# Shaping a nanobody against a mycobacterial acyl carrier protein

Our target is an acyl carrier protein from Mycobacteriaceae, one of a family of small proteins that carry acyl chains between enzymes. The site we are looking at is a hydrophobic patch of helix surface, bordered by acidic residues, loops and the C-terminal tail.

Here is the target: MKPSTPEAVSAALTEILRDDMNVDVRRVTPESRLIDDVGLDSVAFAVGMVAIEDKLGVALSEEDLLSCDTVGDLEAAILIKVPAAQANS

And here is our starting binder, a nanobody of 124 residues: QVQLQESGGGLVQAGGSLRLSCTTSGRTSNIAVVSWFRQAPGEEREFVGAIIYRVGLTYYADSVKGRFTISRDNAKNTFYLQMNSLKTEDTAVYYCAALSYRYLGGELKYKYYWGQGTQVTVSS

Numbering runs sequentially along each chain and follows no antibody scheme. Every structure and outcome here is computed, and none has been confirmed by experiment.

## 1. L99→I and L108→P

Applied to this binder, L99→I and L108→P are predicted to be neutral for binding. Both sit in CDR3. Isoleucine keeps the contact with target P6 and adds Q86, while proline gives up target P30 and only grazes E7 and S10. Perhaps gain and loss cancel, or perhaps neither matters much. We keep the starting design.

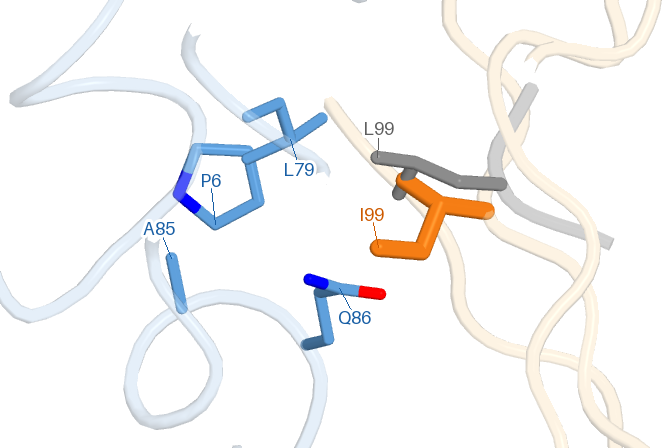
Binder L99→I, with the old side chain in gray, the new one in orange, and target P6, L79, A85 and Q86 in blue. Here and below, any dashes link polar atoms that lie close in one sampled model; the description keeps to bonds found in a majority of the models.

## 2. A32→L and Y110→H

With A32→L and Y110→H in place, the binder is expected to outbind the starting design. In CDR1, alanine hardly reaches target A76, whereas the longer leucine rests against G72. In CDR3, histidine lets go of target L79 but preserves tyrosine's packing with P6 and E7 and the hydrogen bonds to E7 and E75. This step cannot separate the substitutions, and we carry both forward.

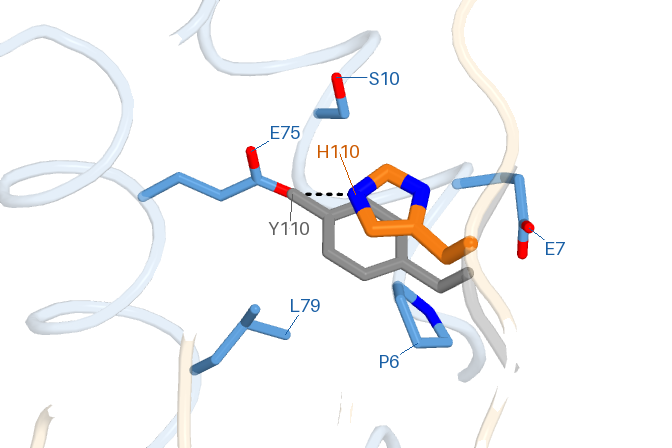
Binder Y110→H beside target P6, E7, E75 and L79.

## 3. L57→M

The L57→M variant keeps its predicted affinity. This CDR2 side chain stays against target D64 and trades S67 for A77 and I80. Methionine is flexible and close to leucine in size, so it plausibly swaps one modest contact for another. We stay with leucine.

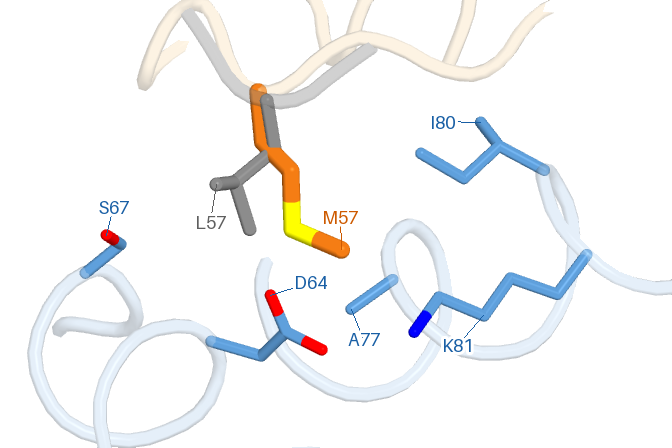
Binder L57→M among target D64, S67, A77 and I80.

## 4. L108→I

Once L108→I is made, we expect the binder to grip about as tightly as the best design so far. Either isomer lets CDR3 lean on target P30, which suggests that this proline ring accepts a hydrophobic partner regardless of where it branches. Leucine remains.

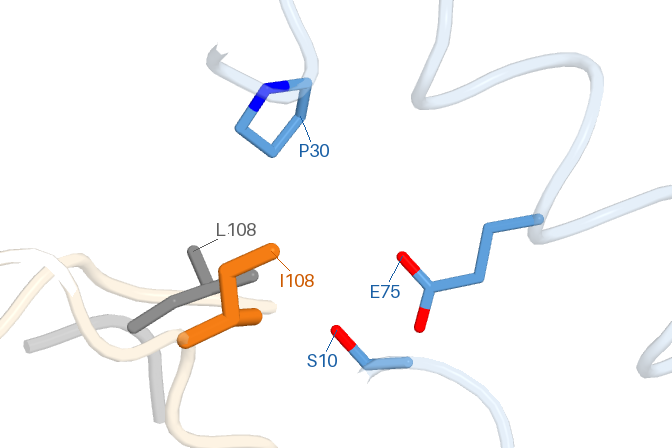
Binder L108→I near target S10, P30 and E75.

## 5. R54→Y and T58→M

After R54→Y and T58→M, both in CDR2, predicted binding is worse than that of the best design so far. Arginine forms salt bridges with target D69 and D73, while the uncharged tyrosine merely brushes D73. Binder position 58 scarcely meets target I80 either way. The lost charge pairing is the likelier cause, though it isn't tested alone. We take neither substitution.

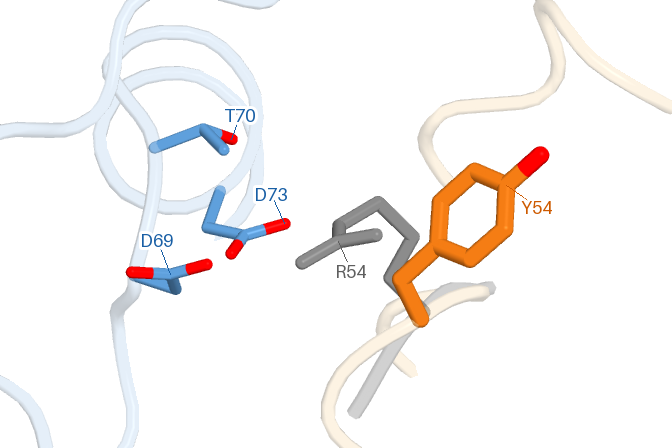
Binder R54→Y facing target D69, T70 and D73.

## 6. K109→G and H110→Y

When K109→G and H110→Y are introduced, the modelled complex is about as tight as before. In CDR3, glycine removes only a glancing contact with target E7. Tyrosine, like histidine, lies against target P6 and E7 and hydrogen-bonds to E75, and it also bonds to S10. Restoring tyrosine at no apparent cost hints that binder L32 drove the gain in step 2, although the glycine clouds that comparison. We retain K109 and H110.

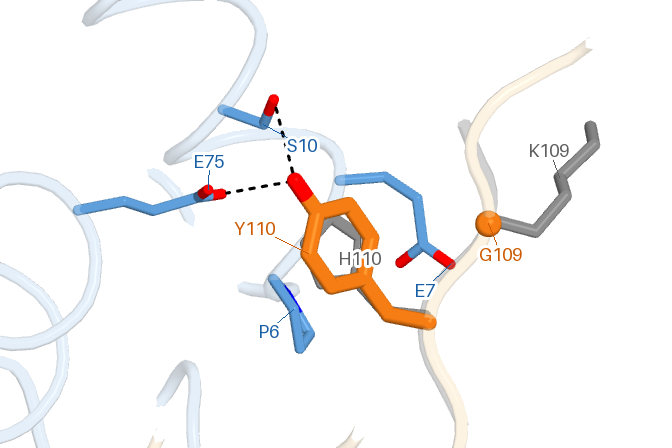
Binder H110→Y and K109→G with target P6, E7, S10 and E75.

## 7. H110→F and Y112→D

Applied together, H110→F and Y112→D are predicted to be detrimental to binding. Phenylalanine still covers target P6 and E7 but cannot hydrogen-bond to E75. Further along CDR3, aspartate loses tyrosine's packing and hydrogen bonds with target Q86 and only skims S89.

The binder's S35 also loses target Q86, and its F47 and Y59 lose P83. That suggests a loosened hold on the target's C-terminal end, but this pair alone cannot assign blame. Both substitutions are dropped.

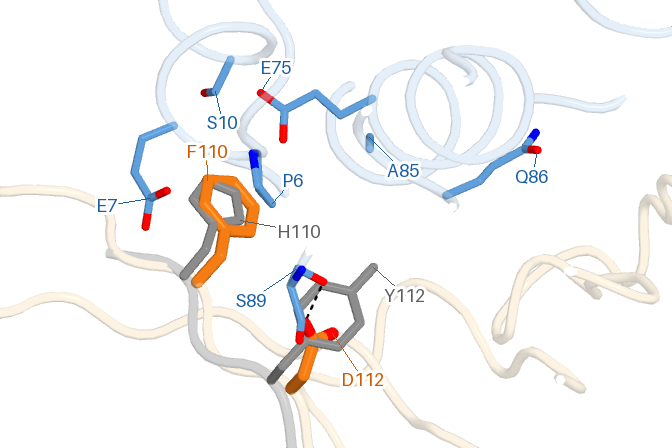
Binder H110→F and Y112→D with target P6, E7, E75, Q86 and S89.

## 8. L32→G

The L32→G variant is computed to lose affinity. Without a side chain, this CDR1 position leaves target G72 and makes only faint contact with A76. Binder Y101 also loses its hold on target E31. We can infer that leucine supplies useful packing and may help steady the neighbouring loop, so it stays.

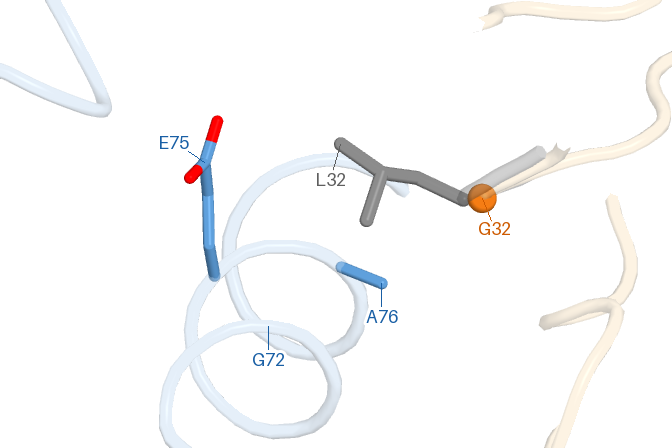
Binder L32→G next to target G72, E75 and A76.

## 9. Y101→A

Predicted binding after Y101→A falls below that of the best design so far. This CDR3 tyrosine lies against target P30 and E31 and hydrogen-bonds to E31, and alanine has no lasting contact with either. A ring tipped with a hydroxyl seems well suited to a proline beside a glutamate, though we cannot say which feature matters more. We keep Y101.

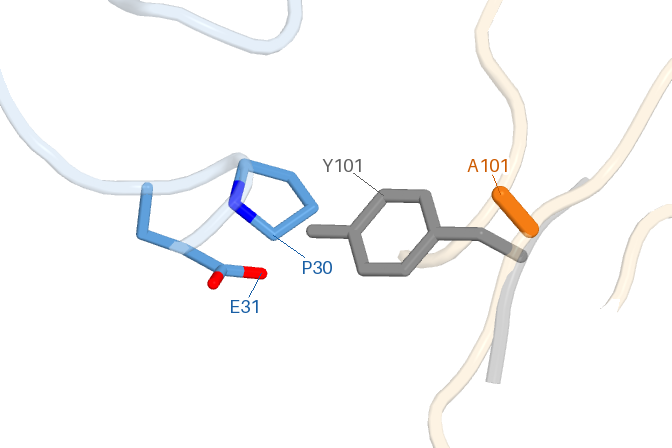
Binder Y101→A opposite target P30 and E31.

## 10. I52→S

With I52→S in place, the binder is predicted to outbind the best design so far. In CDR2, isoleucine touches target A76, A77 and I80, while serine touches only A76.

Why would less contact help? Look at the neighbours: binder V33 now meets target L79, binder V55 meets D73, and binder L57 meets A77. A smaller residue may let the surrounding loops settle onto the helix. We carry S52 forward.

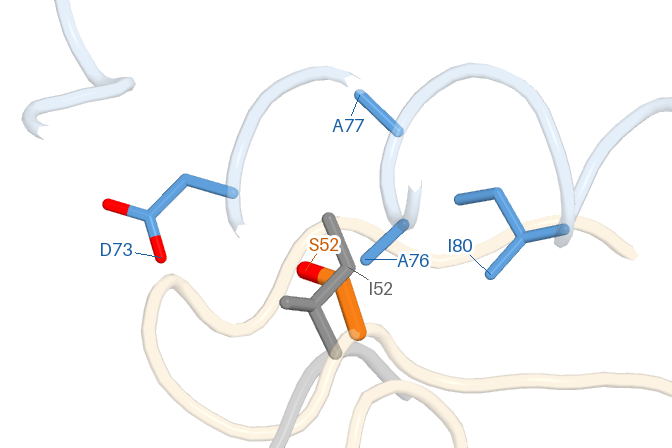
Binder I52→S against target D73, A76, A77 and I80.

## 11. H110→V

The H110→V variant loses predicted affinity. Valine still touches target P6 and E7, but the hydrogen bond to E75 goes, and elsewhere binder V33 parts from target L79. It is tempting to blame the hydrogen bond, yet we have also replaced a flat ring with a short, branched side chain, which may simply fill this space less well. Histidine stays.

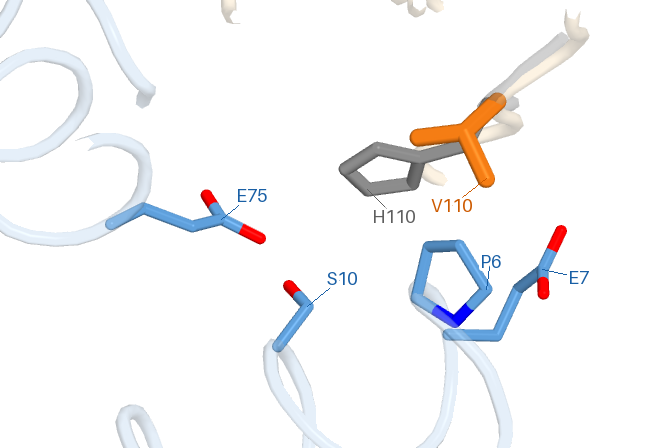
Binder H110→V beside target P6, E7, S10 and E75.

## 12. L57→Y

Once L57→Y is made, the binder is expected to grip more loosely than the best design so far. Leucine sits against target D64 and A77. Tyrosine keeps D64, leaves A77, and hydrogen-bonds to S67 and the backbone of E63.

Those contacts don't readily explain a loss. Since methionine is tolerated, this spot may prefer an aliphatic chain to a bulky, rigid ring. We keep leucine.

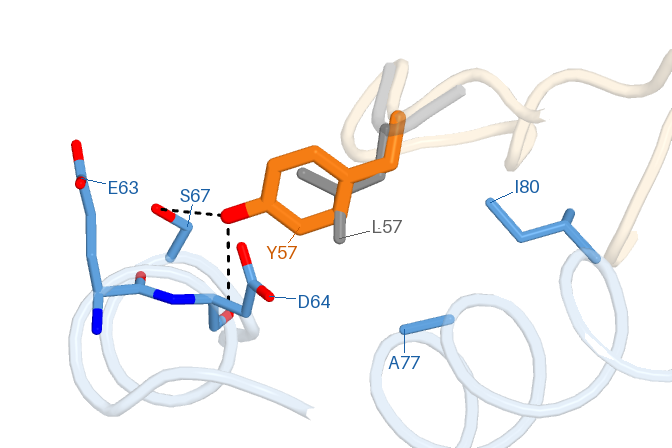
Binder L57→Y among target E63, D64, S67 and A77.

## 13. Y112→T

After Y112→T, computed binding is better than that of the best design so far. Tyrosine lies along target Q86 and S89 and hydrogen-bonds to Q86. Threonine gives up that packing and bonds to the Q86 backbone.

Meanwhile, the backbones of binder H110 and K111 gain hydrogen bonds to target S89, and binder V33 reaches Q86. A compact, neutral side chain apparently lets the target's tail draw up alongside CDR3. We adopt T112.

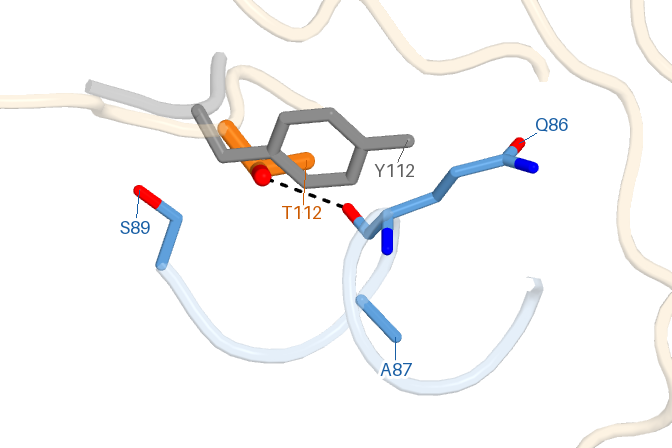
Binder Y112→T with target Q86, A87 and S89.

## 14. S52→T and Y53→R

When S52→T and Y53→R are introduced into CDR2, the predicted strength of the complex is essentially unchanged. Threonine keeps target A76 and adds I80, while binder V33 loses L79. Neither tyrosine nor arginine at binder position 53 engages the target consistently. The result fits the idea that position 52 suits a small polar residue. We continue with S52 and Y53.

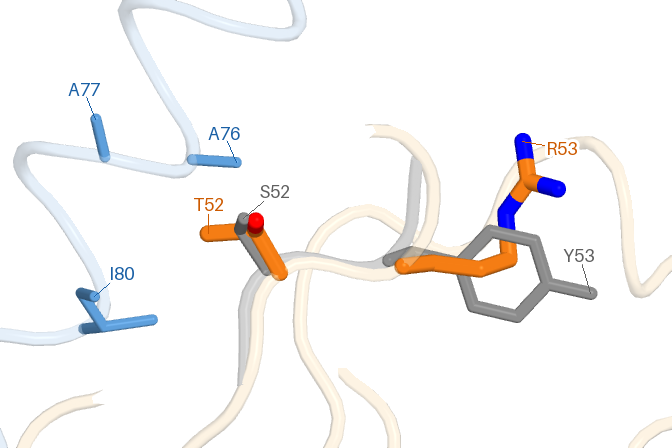
Binder S52→T and Y53→R with target A76, A77 and I80.

## 15. H110→F

Applied on its own, H110→F is predicted to be neutral for binding. Phenylalanine preserves the packing with target P6 and E7 and the backbone hydrogen bonds to E7 and S89. It adds contact with S10 and forfeits the bond to E75.

So that bond looks dispensable when a ring fills the space. This also points to Y112→D as the trouble in step 7, although the surrounding design has since changed. We leave H110 in place.

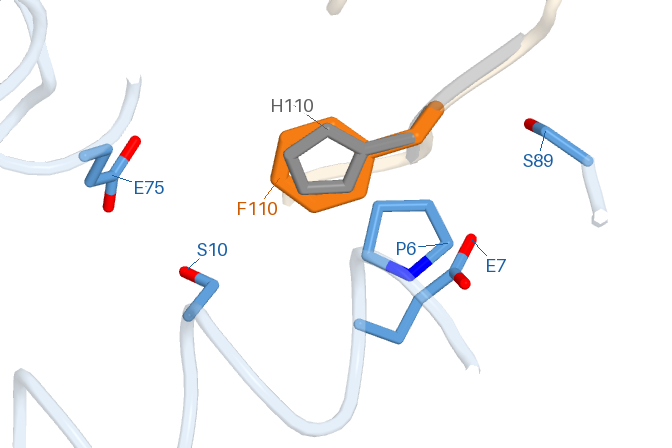
Binder H110→F near target P6, E7, S10, E75 and S89.

## 16. Y103→L

With Y103→L in place, the modelled binder appears to match the best design so far. Both side chains rest against target T29, so this CDR3 position seems to need neither the ring nor its hydroxyl. With nothing clearly gained, tyrosine remains.

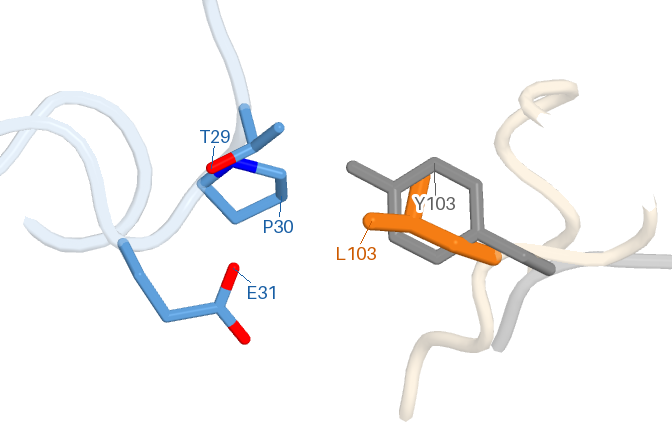
Binder Y103→L alongside target T29, P30 and E31.

## 17. V33→L

The V33→L variant is expected to keep its affinity. From CDR1, valine contacts target A76, L79, I80 and Q86, and leucine retains all but A76. This largely hydrophobic patch seems to accommodate a slightly longer aliphatic chain without rewarding it. We stay with valine.

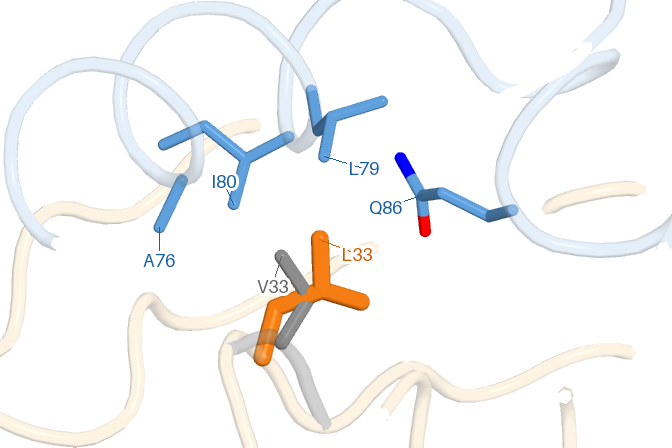
Binder V33→L against target A76, L79, I80 and Q86.

## 18. V33→W and R54→H

Once V33→W and R54→H are made, the binder is predicted to grip far more loosely than the best design so far. It cannot be placed reliably on the target, so we have no new contacts to read.

The old ones suggest possible reasons. Tryptophan may be too large for valine's place against target A76, L79 and I80. Histidine, shorter than arginine and mostly uncharged, is unlikely to maintain the salt bridges to target D69 and D73. Either or both could be responsible, and we take neither.

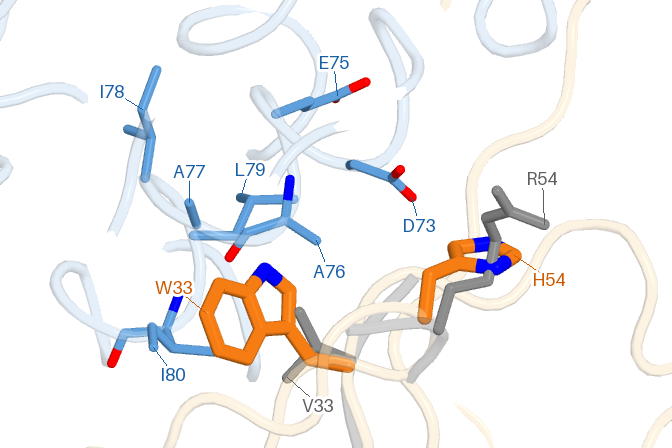
Binder V33→W and R54→H, laid onto the earlier design's pose, with target D73, A76, L79 and I80.

## 19. A50→I and L99→V

After A50→I and L99→V, predicted binding is worse than that of the best design so far. In CDR2, isoleucine touches target I80 just as alanine does. In CDR3, valine keeps target P6 but trades L79 for Q86.

Around them, binder V33 loses target I80 and Q86, and binder H110 loses its backbone bond to S89. Extra bulk at position 50 might push the helix away, or shorter reach at 99 might shift the packing, and we cannot tell which. Neither substitution is kept.

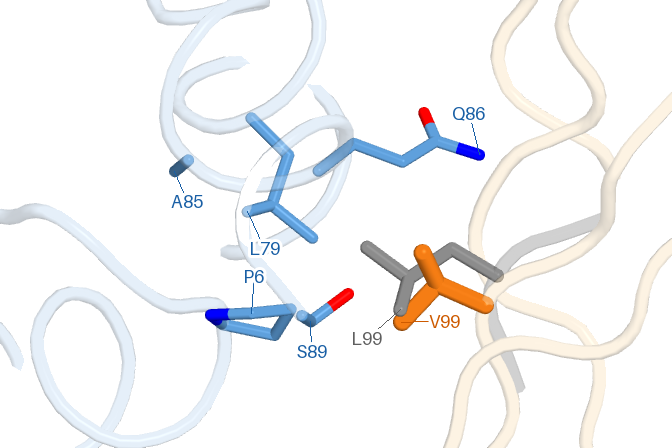
Binder L99→V near target P6, L79, Q86 and S89.

## The resulting design

The best design overall is the one from step 13, carrying A32→L, I52→S, Y110→H and Y112→T. It is predicted to bind far better than the start, and its interface is modelled with confidence.

Here is its sequence: QVQLQESGGGLVQAGGSLRLSCTTSGRTSNILVVSWFRQAPGEEREFVGAISYRVGLTYYADSVKGRFTISRDNAKNTFYLQMNSLKTEDTAVYYCAALSYRYLGGELKHKTYWGQGTQVTVSS

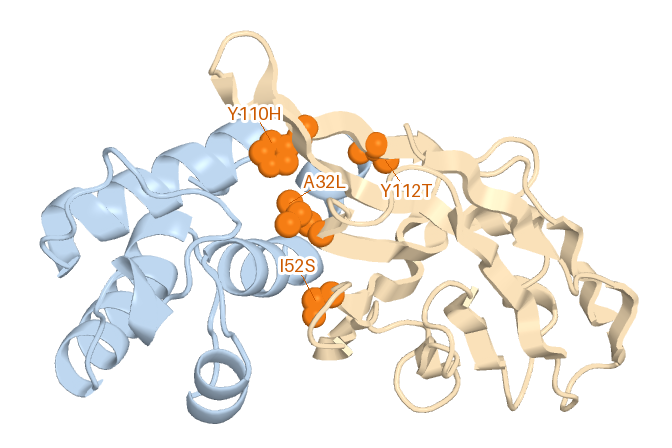
The whole final complex, with the target in pale blue, the binder in pale orange, and side chains that differ from the start as orange spheres.

## What this target wants from a binder

At the centre, the predictions favor hydrophobic side chains of modest size against the target helix running through G72, A76, L79 and I80. On the binder, that means leucine at 32 and valine or leucine at 33, with A50 and L99 alongside and leucine or methionine at 57. They also favor leaving room: a small polar residue at 52, and threonine at 112, where the target's tail can hydrogen-bond to the CDR3 backbone.

Around the rim, they favor keeping binder R54 opposite target D69 and D73, binder Y101 against target P30 and E31, and a ring at binder position 110 over target P6 and E7, whether histidine, phenylalanine or tyrosine. Binder positions 103 and 108 tolerate the alternatives tried.

They disfavor stripping the side chain from binder position 32 or 101, putting valine at 110, or putting tyrosine at 57. With less certainty, because these substitutions come in pairs, they also argue against aspartate at 112, losing the positive charge at 54, tryptophan at 33, and isoleucine at 50 combined with valine at 99. And when you weigh a substitution against this target, watch its neighbours too, since a side chain that touches less can improve the predicted fit of the whole.